# Recognizing a DUF2190 domain with a nanobody

The site on this DUF2190 domain-containing protein, from the Bacteroidota/Chlorobiota group, mixes aromatic and aliphatic side chains with charged groups across strands and loops. A binder must cover the nonpolar surface while compensating any polar group it strips of water.

Target sequence: MAIPSKTFQPTLTLTIKATMDLPAYRFVDYQGKLCDDNQKALGVCVGKWSSGSYAGIIVLGTAIVEAGGTINAGDKVASDAYGRAKVATTGEVNGRALNSANIGEFVRILLVP

Starting nanobody: QVQLVESGGGLVQAGGSLRLSCGASGTTSGIYRMGWYRQASGKQRELVASINDEGVPYYADSVKGRFTISRDNAKNTVYLQMNSLKPEDTAVYYCKAITVRGQYSDDYWGQGTQVTVSS

Predicted starting complex, target first:
Amino acid sequence: MAIPSKTFQPTLTLTIKATMDLPAYRFVDYQGKLCDDNQKALGVCVGKWSSGSYAGIIVLGTAIVEAGGTINAGDKVASDAYGRAKVATTGEVNGRALNSANIGEFVRILLVP
Amino acid sequence: QVQLVESGGGLVQAGGSLRLSCGASGTTSGIYRMGWYRQASGKQRELVASINDEGVPYYADSVKGRFTISRDNAKNTVYLQMNSLKPEDTAVYYCKAITVRGQYSDDYWGQGTQVTVSS
């Protein structure tokens, strides 16, 4: 059965001006850009946003993020160069994975400020 | 809520070609990504290729340059053109659709279609 094992409502969503086009379900930095590799995220954009628009960003609770590589449940998660979720090593940690995923699949992240 | 029907599998000689199709029906408005996975006997299911709703493809290294994924959004159908087939491509090929609505995602799988490449 390929349903989400747990769904969780976000606890806090902020609005920030997008300073570039934002693909859906990516880590976004404090400048309204896609996060770079290992950069600390403000949060995760829900939906696609054009540059100059006011994007909804989930900053606390859980959010789904597109995986940029293999992730296992419980892994510490960082941003790759395209704002996708990857296993964190020694850099900034944006959250913990609640499920396993491969590239292009969704991983639900328990966000860590 | 999404049903996937694969077609196009079969037996082919090494070096040959096959084209797989996967049609999606049901509640298809939320399909974010479609793709193909394969499972050879005794091995784990592996991602072969996928394509998102904007037509951006991904390919596993083992198939790059030989396989091409494409999507017909009007028909909710994804295609896998498999060229230069090798015996190691022998597997059951499964279509997968990933749906998303807000913060909820679901995975849907087809029943699989056998591809056999003889030497």

All structures and binding changes here come from computational prediction, not measurement. Numbering is sequential along each chain. Mutations are always in the binder, and each variant is compared with the parent sequence, the best design so far, which it replaces only if it improves on it.

## Tyr108 to Ser

The Tyr108 to Ser change in CDR3 is predicted to decrease affinity sharply. Neither residue holds a lasting target contact. Binder Asp107 gains a salt bridge to target Lys6, while binder Gln103 loses its backbone hydrogen bond to target Arg108. The ring may support the loop's shape.

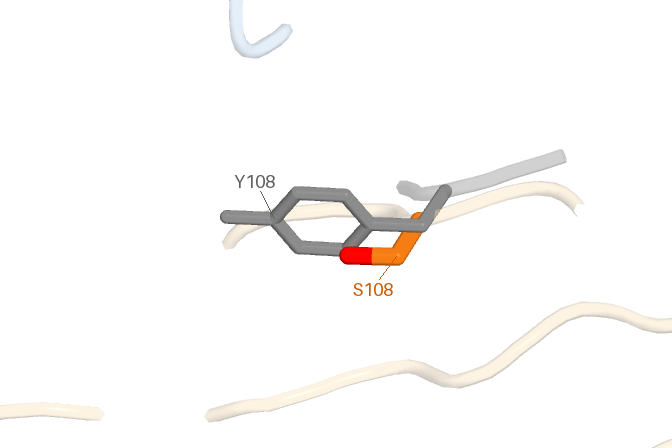
Tyr108 to Ser, with the old side chain gray and the new orange; target residues, blue in other close-ups, are too distant to appear. Throughout, dashed lines are the polar contacts of just the one model drawn; the description keeps to bonds found in a majority of the models.

## Tyr104 to Ser

Against the parent sequence, Tyr104 to Ser in CDR3 is predicted to give a poorer binder. Tyrosine only grazes target Thr7 and Arg108, and serine grazes Ser5 and Arg108. Such faint contacts leave the loss unexplained.

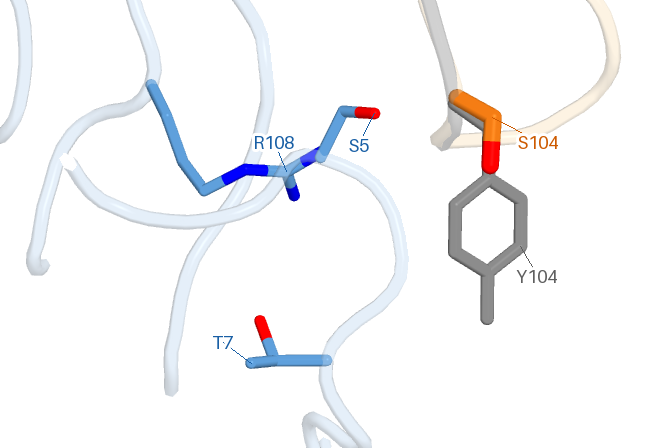
Tyr104 to Ser beside target Ser5, Thr7 and Arg108.

## Tyr32 to Arg and Tyr104 to Phe

This pair reads as a large predicted loss for binding. In CDR1, Tyr32 hydrogen-bonds to target Glu66 and lies against Phe106; arginine touches Tyr25 and Phe106 without that bond. Phe104 settles against target Ser5 and Lys6, while binder Ser105 leaves target Phe106. Neither mutation can be blamed alone.

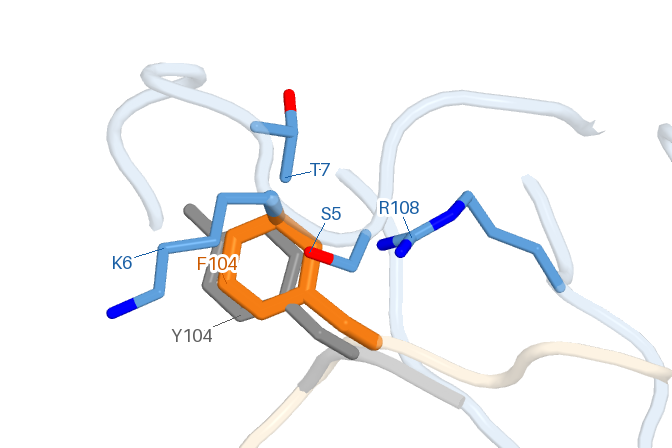
Tyr104 to Phe beside target Ser5, Lys6, Thr7 and Arg108.

## Gln103 to Ile

Changing Gln103 to Ile in CDR3 greatly decreases predicted affinity. Glutamine rests against target Ile58 and Ala63, hydrogen-bonds to the Ile64 backbone, and bonds to Arg108 through its own backbone. The variant has no reliable modelled placement, plausibly because isoleucine lacks the hydrogen-bonding amide.

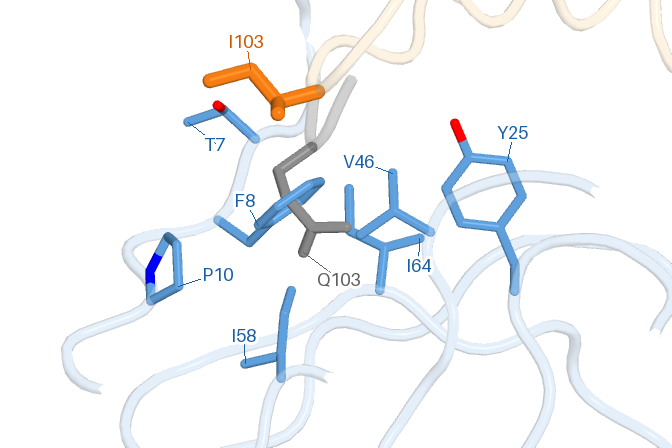
Gln103 to Ile near target Phe8, Ile58 and Ile64.

## Gln103 to Glu

Gln103 to Glu is predicted to leave a much poorer binder, again without a dependable placement. Glutamate keeps glutamine's shape but is charged and cannot donate a side-chain hydrogen bond. Both substitutions suggest that the neutral amide matters.

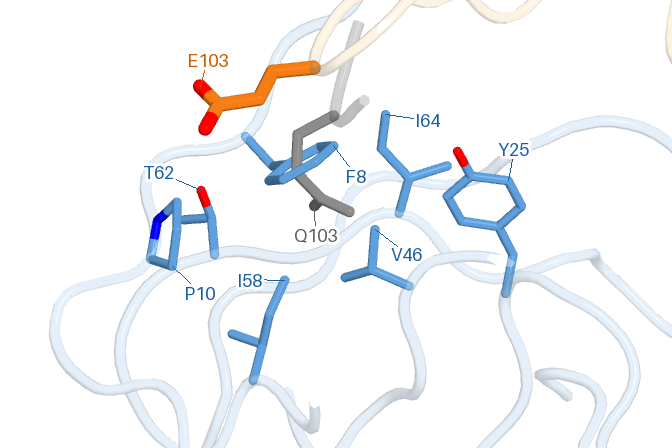
Gln103 to Glu near target Phe8, Ile58 and Ile64.

## Gly102 to Ala and Asp107 to Tyr

Together these CDR3 mutations are a predicted loss for binding. Alanine preserves glycine's backbone hydrogen bond to target Tyr25, and Tyr107 reaches target Glu105, where aspartate had no lasting partner. Binder Gln103 slips off target Ala63, but the contacts offer no clear cause.

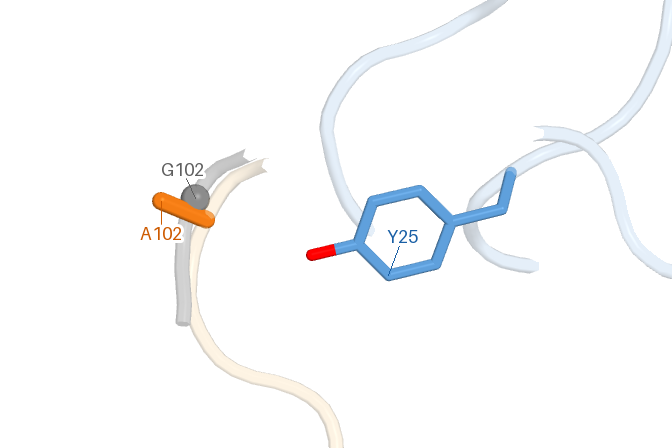
Gly102 to Ala beside target Tyr25.

## Val100 to Ile and Gly102 to Asp

This double change in CDR3 is expected to decrease affinity sharply. Ile100 meets target Tyr25 and Phe106 as valine does, Asp102 retains the backbone bond to Tyr25, and binder Gln103 again leaves target Ala63. With so little altered, the cause is unclear.

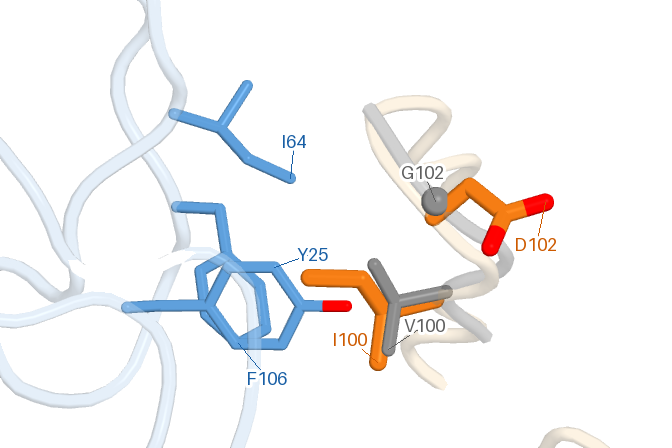
Val100 to Ile and Gly102 to Asp near target Tyr25, Ile64 and Phe106.

## Val100 to Ile

Alone, Val100 to Ile is also predicted to give a far poorer binder, so a large loss does not require Asp102. Contact with target Tyr25 and Phe106 persists, while binder Gln103 loses target Ala63. One extra methylene may overfill the space beside the rings.

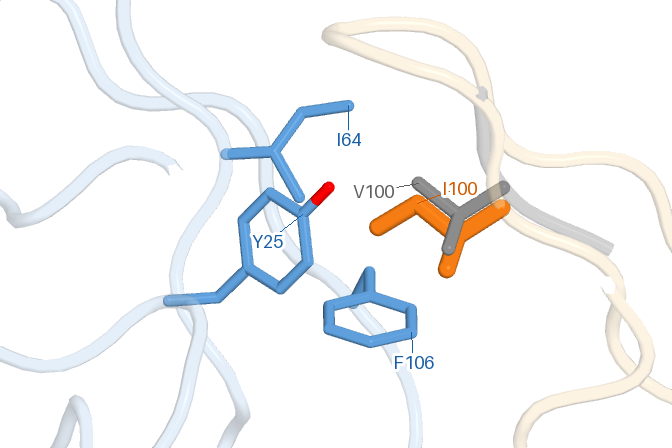
Val100 to Ile beside target Tyr25, Ile64 and Phe106.

## Arg33 to Lys

Arg33 to Lys in CDR1 is a major predicted loss for binding. Arginine forms a salt bridge with target Glu66 and both touches Gly104 and hydrogen-bonds to its backbone. The lysine variant cannot be placed with confidence. Charge alone appears insufficient, and arginine's flat, broad end may matter.

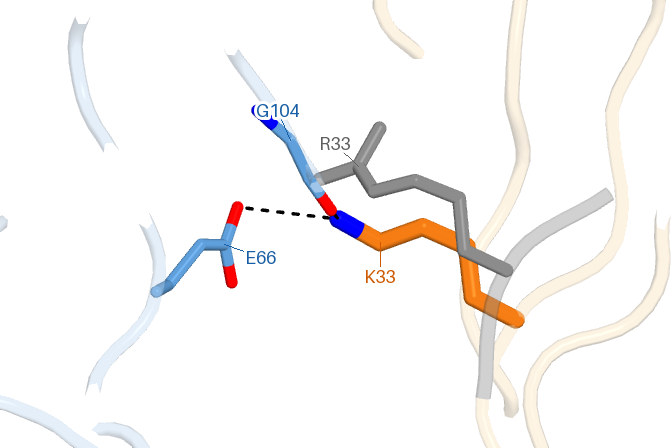
Arg33 to Lys beside target Glu66 and Gly104.

## Ser105 to Val and Asp106 to Asn

These CDR3 changes greatly decrease modelled affinity. Ser105 lies against target Phe106; valine instead pairs its backbone with target Ser5 and Lys6 and touches Lys6 and Ile64. Asn106 meets target Pro4, where aspartate had no steady partner. Binder Ile98 leaves target Glu105 and binder Gly102 releases target Tyr25, suggesting a shifted loop.

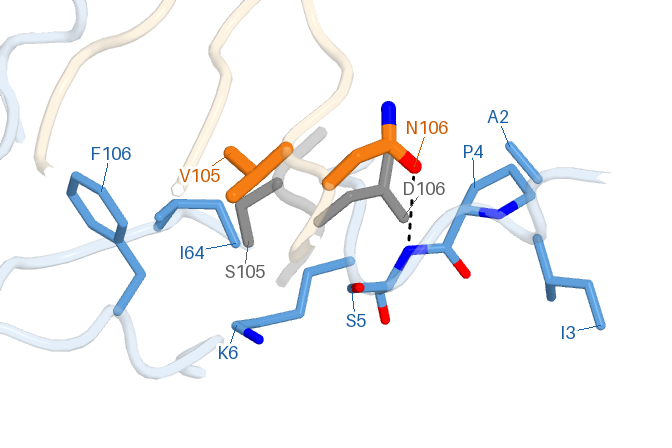
Ser105 to Val and Asp106 to Asn near target Pro4, Ser5, Lys6 and Ile64.

## Ser105 to Ile and Asp106 to Leu

Against the parent sequence, this pair is predicted to make a much poorer binder. Ile105 pairs its backbone with target Lys6 and adds contact with Lys6, Phe8 and Ile64, while Leu106 meets target Pro4. Despite these gains, both this variant and the preceding one put a β-branched residue at 105 and remove Asp106, and either feature could be costly.

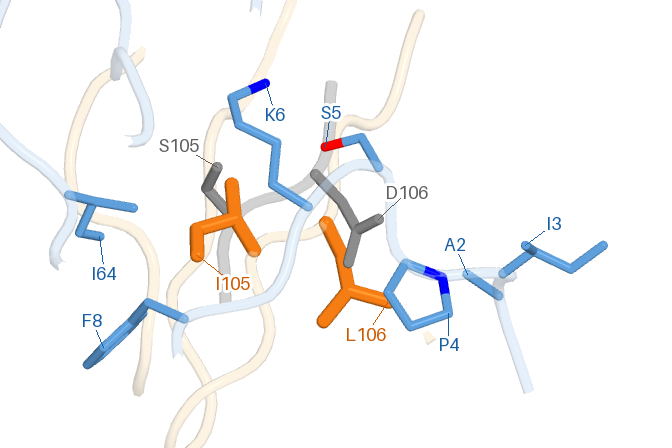
Ser105 to Ile and Asp106 to Leu near target Pro4, Lys6, Phe8 and Ile64.

## Tyr32 to Ser and Arg33 to Gln

This CDR1 pair amounts to a large predicted loss, with no trustworthy model of the complex. It removes both the ring against target Phe106 and the charge facing target Glu66, so their contributions cannot be separated.

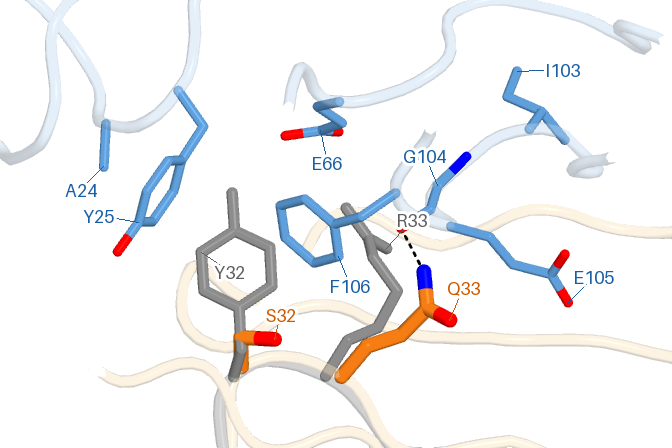
Tyr32 to Ser and Arg33 to Gln near target Glu66, Gly104 and Phe106.

## Val100 to Tyr

The Val100 to Tyr change is predicted to decrease affinity steeply, and the variant's placement is uncertain. Valine fits against target Tyr25 and Phe106; as with isoleucine, a larger side chain probably lacks room.

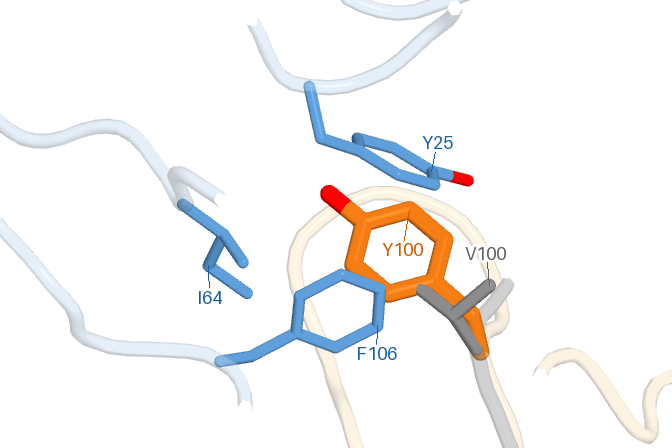
Val100 to Tyr beside target Tyr25, Ile64 and Phe106.

## Glu54 to Ile and Ile98 to Leu

This pair is expected to leave a far poorer binder, with no well-defined placement. Isoleucine cannot replace the salt bridge from CDR2 Glu54 to target Lys48, and leucine moves the branch of CDR3 Ile98, which lies on target Glu105 and Phe106. Either could be responsible.

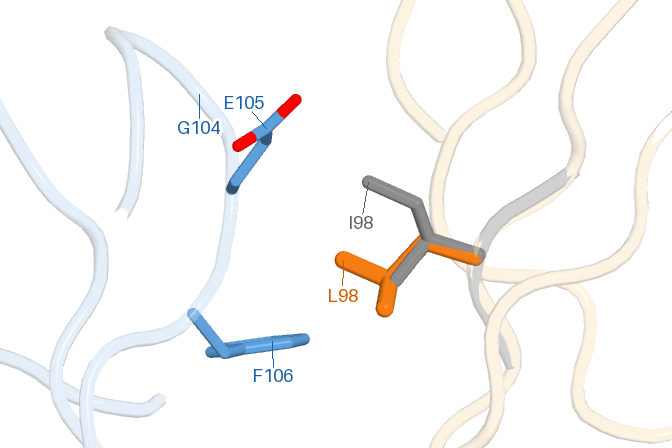
Ile98 to Leu, overlaid on the parent's pose, near target Gly104, Glu105 and Phe106.

## Arg33 to Tyr and Ser105 to Pro

Together these mutations are a predicted gain for binding, and they become part of the parent sequence. Tyr33 gives up arginine's salt bridge and lies across target Gly104 and Glu105. Pro105 keeps target Phe106, adds Ile64, and hydrogen-bonds through its backbone to Lys6.

The polar network rearranges: binder Asn52 replaces Tyr32 as hydrogen-bond partner of target Glu66, and binder Glu54 trades target Lys48 for Arg26. A flat side chain at 33 may matter more than charge, although neither mutation is tested alone.

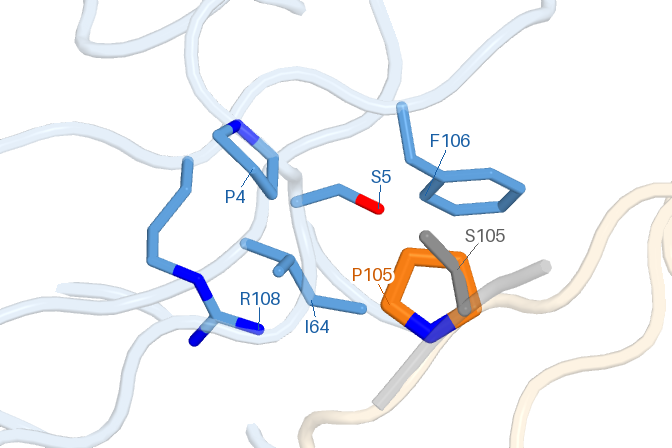
Ser105 to Pro near target Ser5, Ile64 and Phe106.

## Glu54 to Asp and Tyr104 to Ser

These changes decrease predicted affinity relative to the new parent. Glu54 touches target Pro23 and pairs with Arg26, despite lying near the like-charged Glu66; the shorter aspartate pairs with Lys48 instead. Ser104 gives up tyrosine's packing against target Lys6. Its earlier cost makes it a suspect, but Asp54 may contribute.

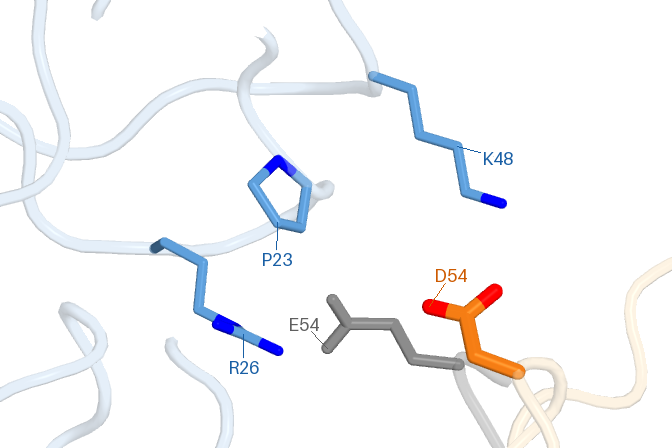
Glu54 to Asp near target Pro23, Arg26 and Lys48.

## Pro105 to Tyr

Against the parent sequence, Pro105 to Tyr is predicted to give a better binder, and it is kept. Proline touches target Ile64 and Phe106, whereas tyrosine spreads over Lys6, Thr7, Phe8, Ile64 and Arg108 and pairs backbones with Lys6. Binder Gln103 gains backbone bonds to target Thr7 and Phe8, though binder Gly102 releases target Tyr25. Broad ring packing and strand-like pairing probably outweigh that loss.

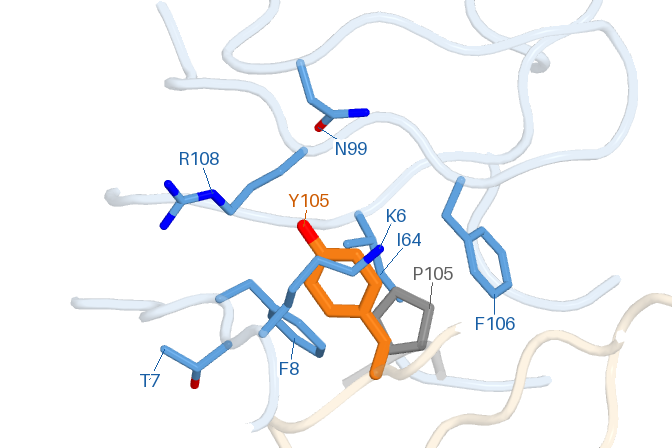
Pro105 to Tyr among target Lys6, Thr7, Phe8, Ile64 and Arg108.

## What the target asks of a binder

The best design carries Arg33 to Tyr and Ser105 to Tyr. Its interface is modelled confidently, and it is predicted to bind far better than the start.

Final sequence: QVQLVESGGGLVQAGGSLRLSCGASGTTSGIYYMGWYRQASGKQRELVASINDEGVPYYADSVKGRFTISRDNAKNTVYLQMNSLKPEDTAVYYCKAITVRGQYYDDYWGQGTQVTVSS

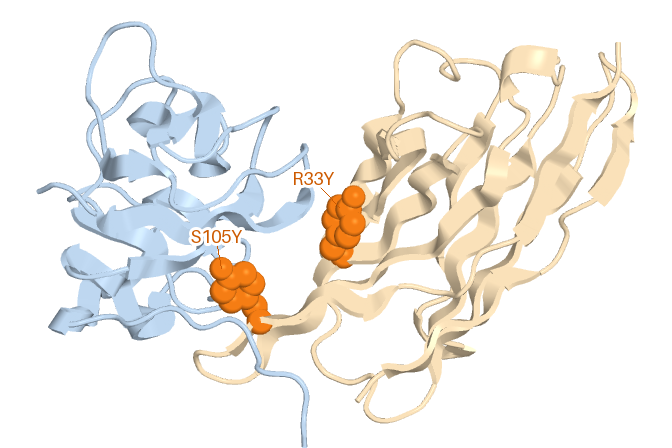
The final complex, with the target pale blue, the binder pale orange and the mutated side chains as orange spheres.

The predictions favor covering target Tyr25 and Phe106 with an aromatic Tyr32 and a compact Val100, with Ile98 alongside on Phe106. They favor tyrosine at 33 over target Gly104 and Glu105, and tyrosine at 105 against target Ile64 and the N-terminal loop, which binder Gln103 and Tyr105 engage through their backbones.

Polar partners complete the modelled interface: binder Tyr37 and Lys96 for target Glu105, binder Asn52 for target Glu66, binder Glu54 for target Arg26, and binder Asp106 and Asp107 for target Ser5 and Lys6. Their individual contributions are untested.

In the backgrounds tried, the predictions disfavor enlarging Val100, replacing the amide of Gln103, putting lysine at 33, shrinking Tyr104 or Tyr108 to serine, and combining a β-branched residue at 105 with the loss of Asp106.